Scientist: The target is the CRISPR-associated endoribonuclease Cas2 from Pseudomonadota.

Target sequence: MSALYLVVISYDIAHPKRLNRVAKVLETAGVRVQKSVFECGLTPDGLIALRLRLRRLINPQEDHILITPVCGRCRYHIQWQGKIPGAPNAPYWIV

Starting nanobody, numbered sequentially along the chain: QVQLQESGGGLVQAGGSLRLSCAASGNIDRDDIMGWYRQAPGKEREFVAGIDYDGFTLYADSVKGRFTISRDNAKNTVYLQMNSLKPEDTAVYYCAVIKGGGVAISNVKSYWGQGTQVTVSS

Predicted complex (target, then binder):
Amino acid sequence: MSALYLVVISYDIAHPKRLNRVAKVLETAGVRVQKSVFECGLTPDGLIALRLRLRRLINPQEDHILITPVCGRCRYHIQWQGKIPGAPNAPYWIV
Amino acid sequence: QVQLQESGGGLVQAGGSLRLSCAASGNIDRDDIMGWYRQAPGKEREFVAGIDYDGFTLYADSVKGRFTISRDNAKNTVYLQMNSLKPEDTAVYYCAVIKGGGVAISNVKSYWGQGTQVTVSS
Repeated sequence: MSALYLVVISYDIAHPKRLNRVAKVLETAGVRVQKSVFECGLTPDGLIALRLRLRRLINPQEDHILITPVCGRCRYHIQWQGKIPGAPNAPYWIV
Repeated sequence: QVQLQESGGGLVQAGGSLRLSCAASGNIDRDDIMGWYRQAPGKEREFVAGIDYDGFTLYADSVKGRFTISRDNAKNTVYLQMNSLKPEDTAVYYCAVIKGGGVAISNVKSYWGQGTQVTVSS
């Protein structure tokens, strides 16, 4: 499988050290689009590696990670309101 | 480079069990994931189960509760215990290593064995 999947990863991590570690891992997988939300383009194997790496970092009784696959056609319908991440320090908007 | 050799496949009746083994040789790091994929005729290869060096596991929903992955780090060997087998489990099962150490998640690379046939008769 060589296709990249778009996944949106949002998280709610209770402790600052775990929060920082989760964010650092996600920075290797994708682009931060909100405070606790990343967009990641991953192969199926990349997603497996990411899931296991995150599982080692979180406390499942306190922390939550939501992984939402976005189909190829659906990504063209994503809409934004408010402050737009396409500012100079958020190049995600320049596609 | 990593080389993988699967064993333990065969023919079994529905409801039966099989245990697959896969010995890895070559460079296996602590950040690498070992696992199993399968490919049924006419279908895409799909993830079955994975395990990291520390024993954390992931399973596909279709096999959760029936299959158990385990790993012997001293032997660089991964096992897949398959219970309550169904005809839908019929496939070639591939051992895999996902190299994740030192690289961005978006750039991980997988190595595959040659596969072992599992056939579950109805």

Colleague: Every structure and binding outcome here is a computed prediction, not a measurement.

Scientist: What does V103F do in the binder's CDR3? The valine only grazes target R53.

Colleague: Predicted binding is about the same. The phenylalanine brushes target T28 instead, apparently finding nowhere to bury its ring. The starting design remains our reference.

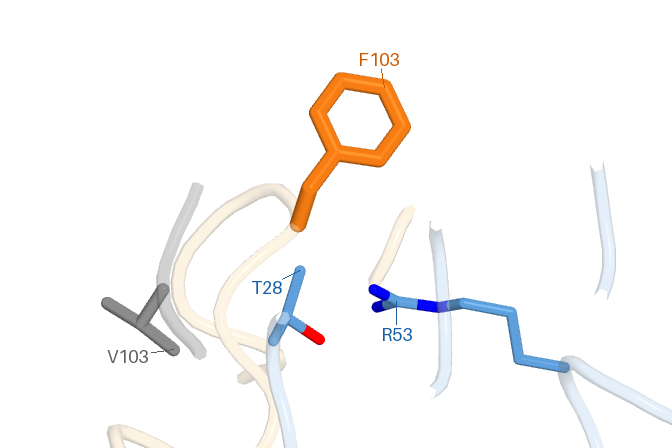
V103F near target T28 and R53, with the old binder overlaid on the new pose, the old side chain gray, the new one orange and target residues blue. The close-ups each come from a single predicted structure, whose polar contacts are dashed; the description keeps to bonds found in a majority of the models.

Scientist: And F56S/S106D? In CDR2, F56 rests against target R55 and R56, while S106 in CDR3 skims target T28 and G41.

Colleague: Expected affinity hardly moves, so neither is kept. Serine 56 packs only against R56, while binder V103 gains a backbone hydrogen bond to target R53, which may offset losing the ring.

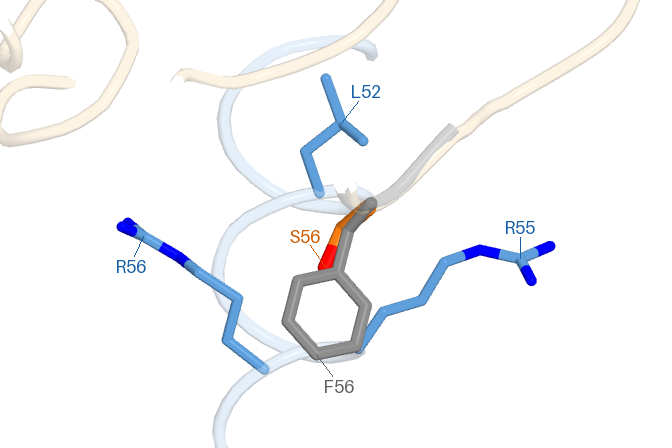
F56S beside target L52, R55 and R56.

Scientist: What about F56Y/I105F? F56 meets those two arginines. I105 in CDR3 contacts target A29, G46, A49, L50 and R53, and its backbone hydrogen-bonds to that of T28.

Colleague: The pair is expected to enhance affinity and becomes the reference. Y56 keeps both arginine contacts. F105 gives up the T28 bond and R53 packing but reaches target V25, and binder V108 gains target G46. The larger ring may fill this hydrophobic patch better, though either mutation could be responsible.

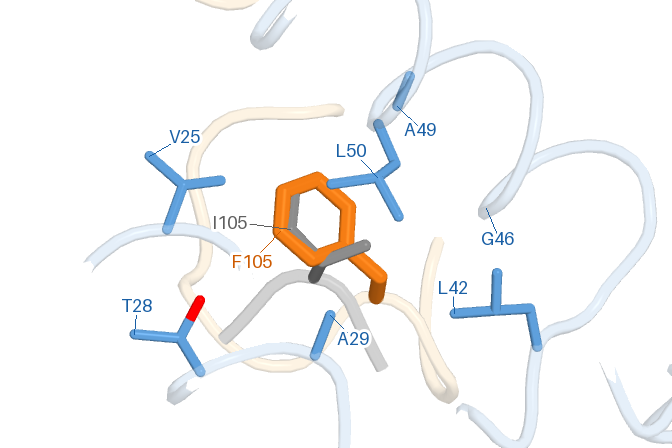
I105F among target V25, A29, G46, A49 and L50.

Scientist: How does L58Y fare? This CDR2 leucine sits against I48, R51 and L52 on a target helix.

Colleague: Predicted binding is weaker. Tyrosine retains R51 and L52 but loses I48, although binder D31 picks up target R53. A flat ring probably fits this spot less well than branched leucine.

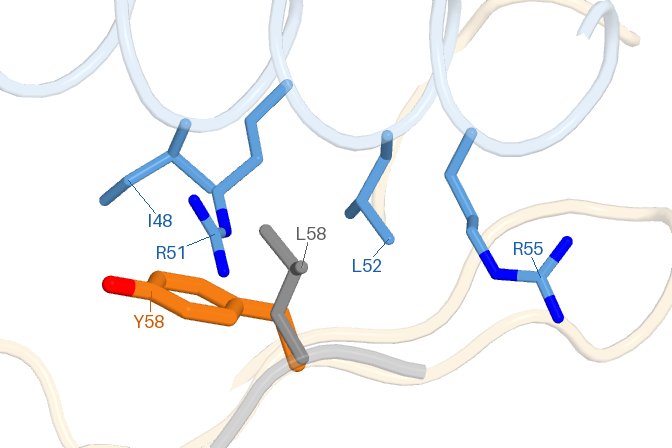
L58Y with target I48, R51, L52 and R55.

Scientist: And L58R, replacing the same contacts to I48, R51 and L52?

Colleague: That is expected to reduce affinity sharply. No reliable pose emerges, so the new contacts are unknown. A positive charge plausibly suits neither the hydrophobic residues nor the neighbouring target R51.

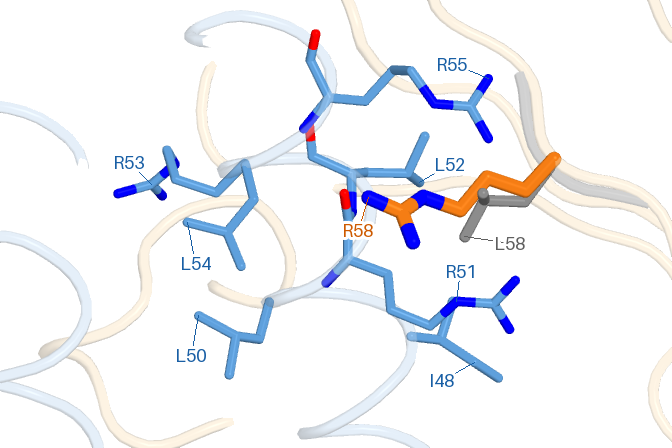
L58R overlaid on the reference pose, near target I48, R51, L52 and R55.

Scientist: What happens with D31R/S110L? D31 in CDR1 lightly touches target R53, and S110 in CDR3 hydrogen-bonds to target D45.

Colleague: The prediction is essentially unchanged, and the reference stays. R31 has no stable contact, L110 replaces the hydrogen bond with packing against D45, and binder I98 loses target D45 and I48. The contacts don't explain why those losses cost so little.

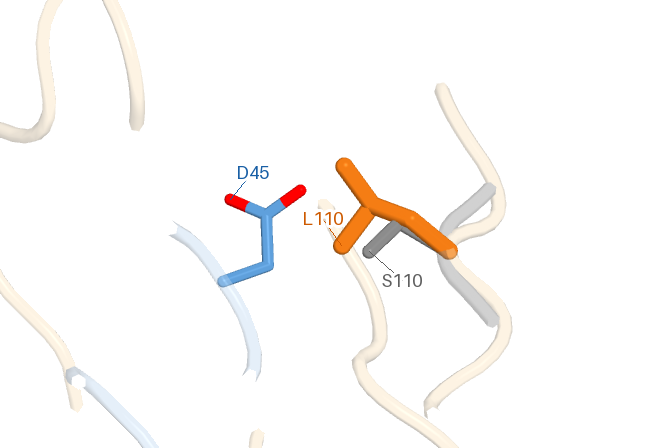
S110L beside target D45.

Scientist: Suppose that serine, with its bond to D45, changes alone, as S110T?

Colleague: Predicted binding is stronger, and T110 joins the reference. Threonine keeps the hydroxyl and the hydrogen bond. Its extra methyl might steady the local conformation, but no new contact accounts for the gain.

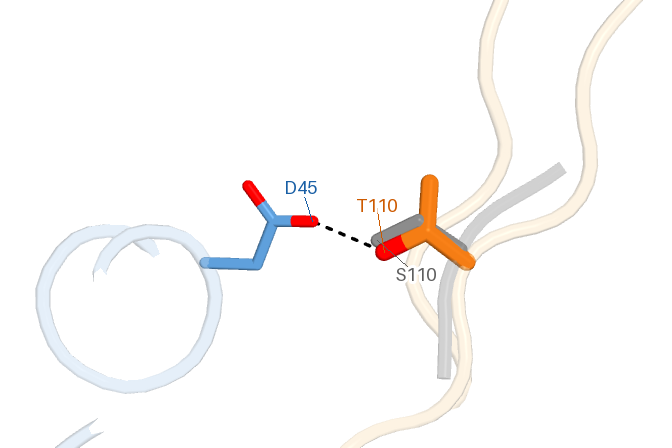
S110T beside target D45.

Scientist: What of T57R/L58G in CDR2? T57 makes a backbone hydrogen bond to target R55, next to the leucine covering target I48, R51 and L52.

Colleague: Expected affinity falls steeply, and the binder cannot be placed with confidence. Glycine removes the leucine's packing surface, and arginine may repel R55. Either could contribute.

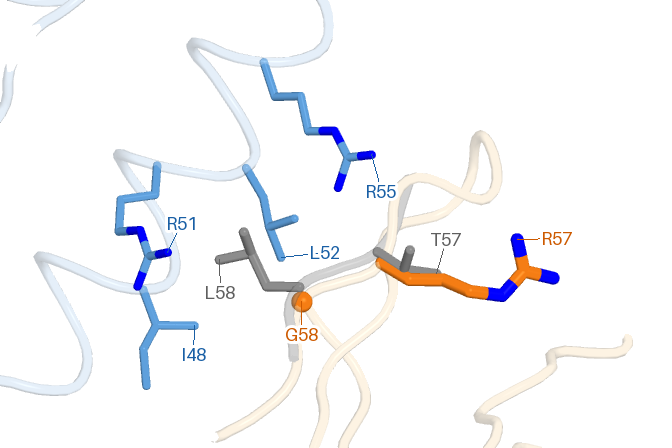
T57R/L58G with target I48, R51, L52 and R55.

Scientist: And V103G? In the current reference, that valine just brushes target T28.

Colleague: It makes little difference to predicted binding and isn't kept. Glycine skims target T28 and R53. With both phenylalanine and glycine tolerated, this side chain seems to contribute little.

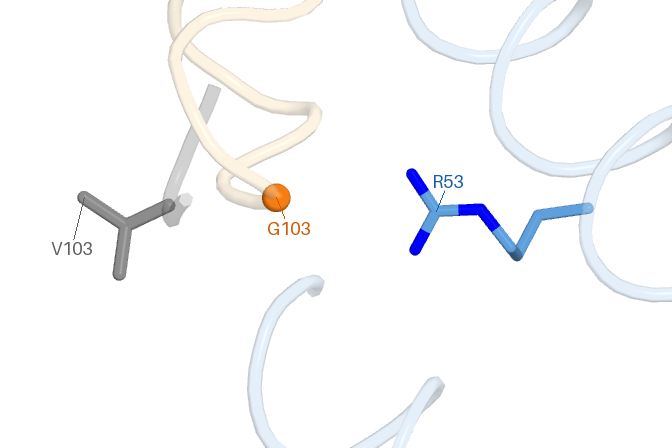
V103G near target R53, with the old binder overlaid on the new pose.

Scientist: How about D52A/L58K? D52 in CDR2 now only grazes target L52 and R56, while L58 lies against I48, R51 and L52.

Colleague: Predicted binding is far weaker, with no dependable pose. The lysine echoes L58R, suggesting again that positive charge is unwelcome there, though losing an aspartate near target R56 may also matter.

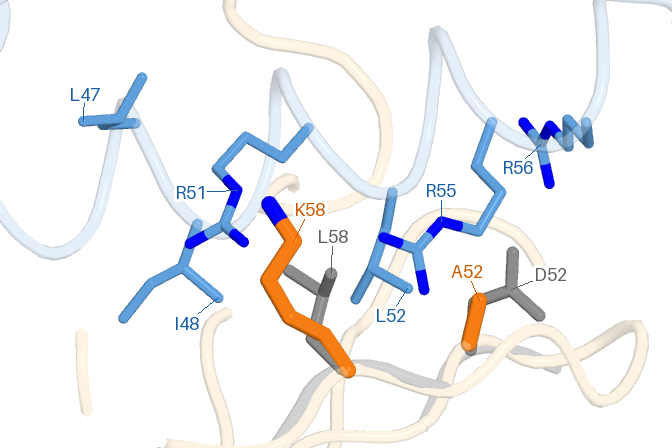
D52A/L58K overlaid on the reference pose, near target I48, R51, L52 and R56.

Scientist: What does T57E/L58V do to the backbone bond with target R55 and the leucine's three helix contacts?

Colleague: It is expected to reduce affinity. E57 loses the bond and only skims target L52 and R55, so an acid near arginine doesn't guarantee a salt bridge. V58 keeps R51 and L52 but seems too short to reach I48. The two effects can't be separated.

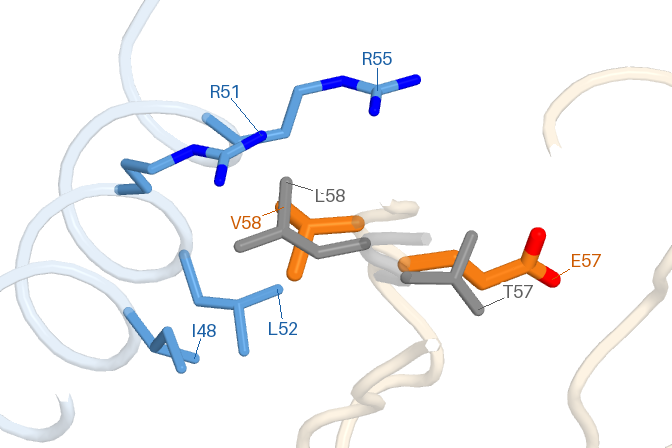
T57E/L58V with target I48, R51, L52 and R55.

Scientist: And Y56D/N107V? Y56 lies against target R55 and R56, while N107 in CDR3 has no consistent partner.

Colleague: Modelled binding weakens. D56 packs only against R56, and V107 finds no partner either. Lost ring packing may contribute, but the serine 56 variant tolerated that, so the aspartate itself or V107 could be involved.

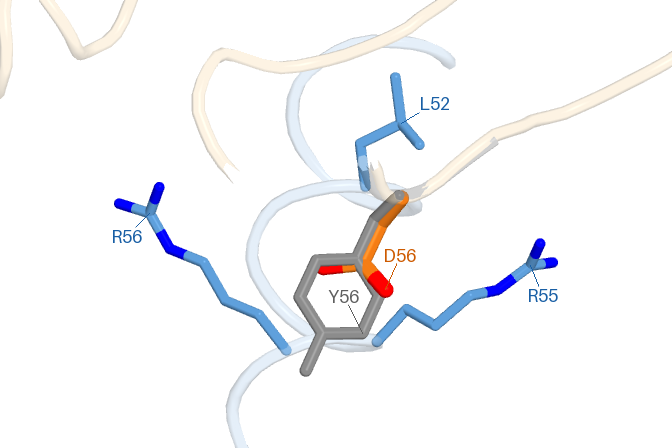
Y56D beside target L52, R55 and R56.

Scientist: What about I33V/A104S? I33 in CDR1 contacts target A49 and L52, and A104 in CDR3 makes no lasting contact.

Colleague: Predicted binding is stronger, making this the reference. V33 keeps both contacts, and S104 brushes target T28. Binder D31 and D54 gain packing against target R53 and R56 respectively, and binder S106 hydrogen-bonds to the backbone of target G41. Perhaps the smaller valine lets the loops settle closer, but neither mutation is tested alone.

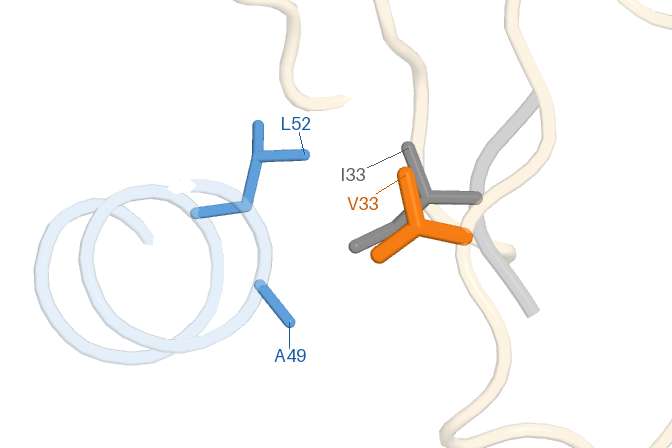
I33V against target A49 and L52.

Scientist: Then D31S/K109R? D31 now packs against target R53 and forms salt bridges with R53 and R56. K109 in CDR3 has no stable contact.

Colleague: Expected affinity stays level, so the reference stands. S31 only grazes R53, R109 remains unengaged, and binder D54 loses its packing against R56. The D31 salt bridges appear dispensable, perhaps because water competes for those charges.

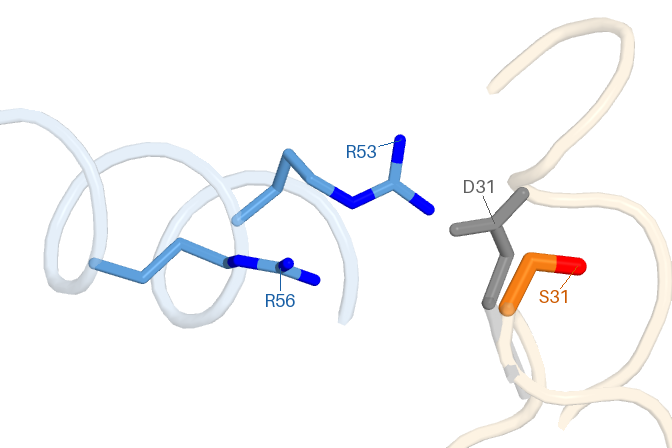
D31S near target R53 and R56.

Scientist: How does D52Q/T57Q fare? D52 lightly touches target L52 and R56, and T57 has its backbone bond to target R55.

Colleague: This variant is expected to reduce affinity. Q52 packs against L52 and hydrogen-bonds to R55, but Q57 disengages. Binder D54 switches its salt bridge from target R56 to R55, binder V33 trades target A49 for I48, and binder R30 meets R56. The rearranged contacts apparently don't repay those lost.

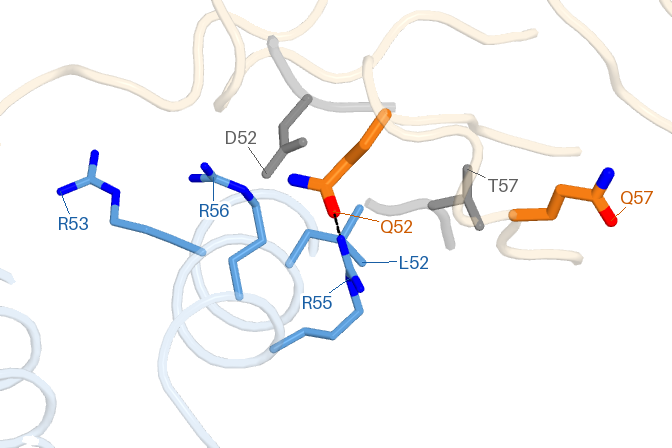
D52Q/T57Q with target L52, R53, R55 and R56.

Scientist: And L58K/F105S? L58 covers target I48, R51 and L52, while F105 now contacts target V25, A29, A49, L50 and R53.

Colleague: Predicted binding is much weaker, and no trustworthy pose remains. Two hydrophobic side chains turn polar at once, probably undermining both patches, though the share due to F105S is unknown.

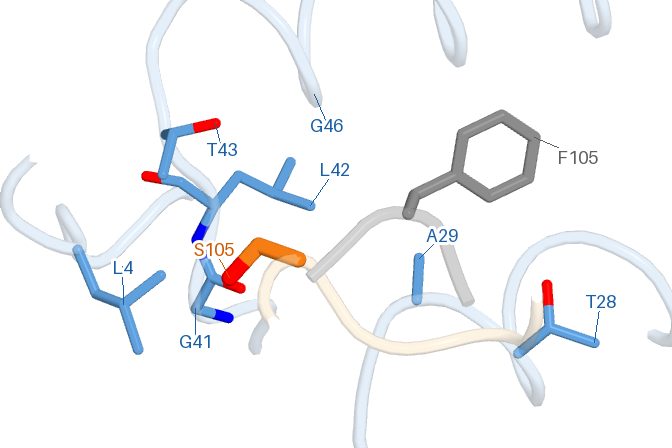
F105S overlaid on the reference pose, near target T28, A29, L42 and G46.

Scientist: What does I98A do? This CDR3 isoleucine rests against target D45 and I48.

Colleague: A large drop in affinity is expected. Alanine makes no steady contact, and binder D31 and D54 lose their packing against target R53 and R56. Since D31R/S110L lost the I98 contacts without a clear penalty, the isoleucine may also support the binder's own loop shape.

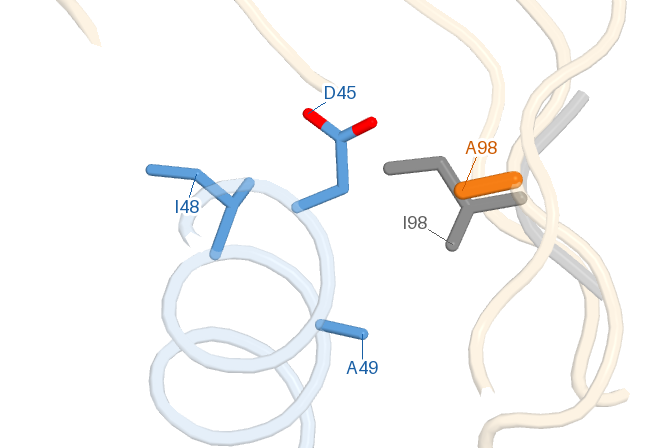
I98A near target D45, I48 and A49.

Scientist: What about Y56F/I98P? Y56 leans on target R55 and R56, and I98 on D45 and I48.

Colleague: Modelled binding is far weaker, with the pose too uncertain to read contacts. Phenylalanine 56 was accommodated in the starting design, so proline is the likelier cause, perhaps by distorting the backbone at the base of CDR3.

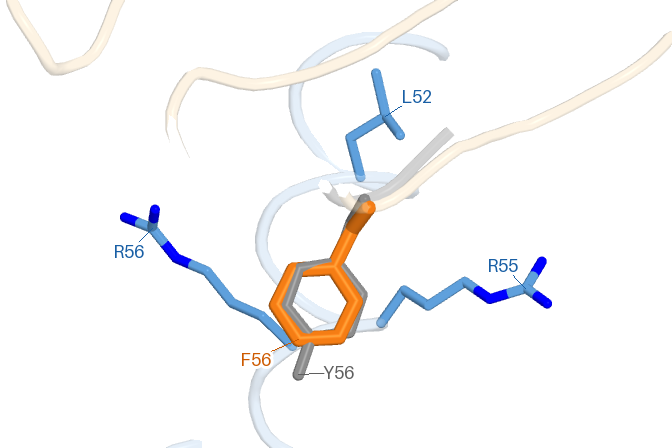
Y56F beside target L52, R55 and R56.

Scientist: And Y56Q/I98V, starting from those same contacts?

Colleague: Predicted binding is weaker. Q56 only skims target L52, R55 and R56, and V98 keeps D45 but loses I48, although binder F105 gains target G46. Reduced packing at either mutated position could explain it.

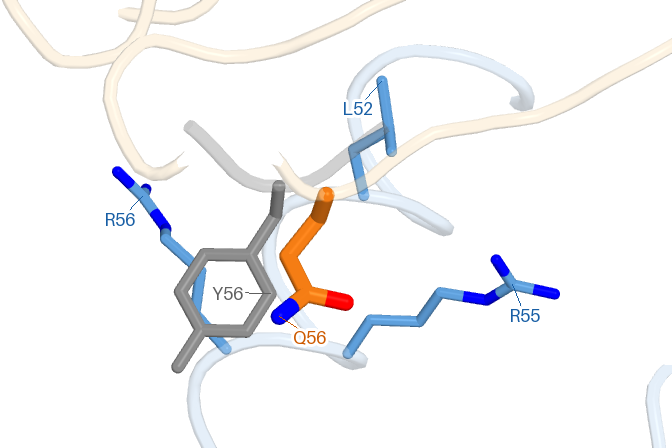
Y56Q beside target L52, R55 and R56.

Scientist: Which design comes out best overall?

Colleague: The one carrying I33V/F56Y/A104S/I105F/S110T. Its predicted binding is much stronger than the starting nanobody's, and its interface is modelled with moderate confidence.

Final sequence: QVQLQESGGGLVQAGGSLRLSCAASGNIDRDDVMGWYRQAPGKEREFVAGIDYDGYTLYADSVKGRFTISRDNAKNTVYLQMNSLKPEDTAVYYCAVIKGGGVSFSNVKTYWGQGTQVTVSS

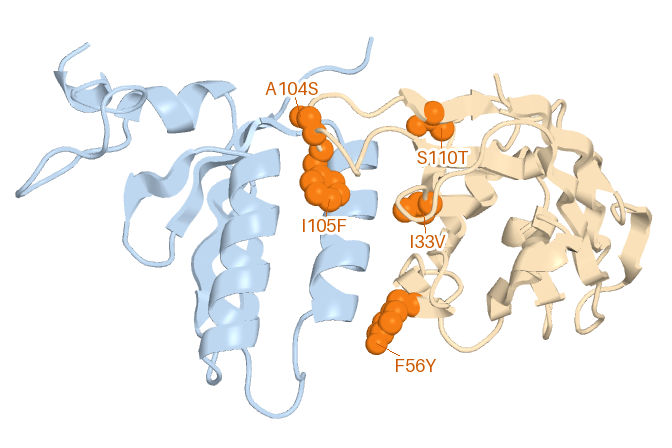
The whole final complex, with the target pale blue, the binder pale orange and side chains that differ from the start as orange spheres.

Scientist: So what does this target want from a binder?

Colleague: The predictions favor well-fitted hydrophobic side chains along the target helix bearing I48, A49 and L52. The clearest cases are binder L58 and I98, where every variant with a replacement has weaker predicted binding. Phenylalanine at 105, reaching target V25, A29 and L50, and a compact valine at 33 are also favored, though each arrives with a second mutation.

Polar contacts surround that core. Target D45 accepts hydrogen bonds from the binder's framework Y37 and from position 110, where threonine is preferred, while framework F47 helps cover target I48. Target R55 and R56 are met by the binder's Y56 ring, T57 backbone and D54 carboxylate, although the need for a ring is less certain. Binder positions 31 and 103 appear tolerant.

The predictions argue against positive charge or tyrosine at 58 and against alanine at 98. With less certainty, because the mutations come in pairs, they also disfavor shortening 58, putting valine or proline at 98, making 105 small and polar, and disturbing the backbone bond at 57.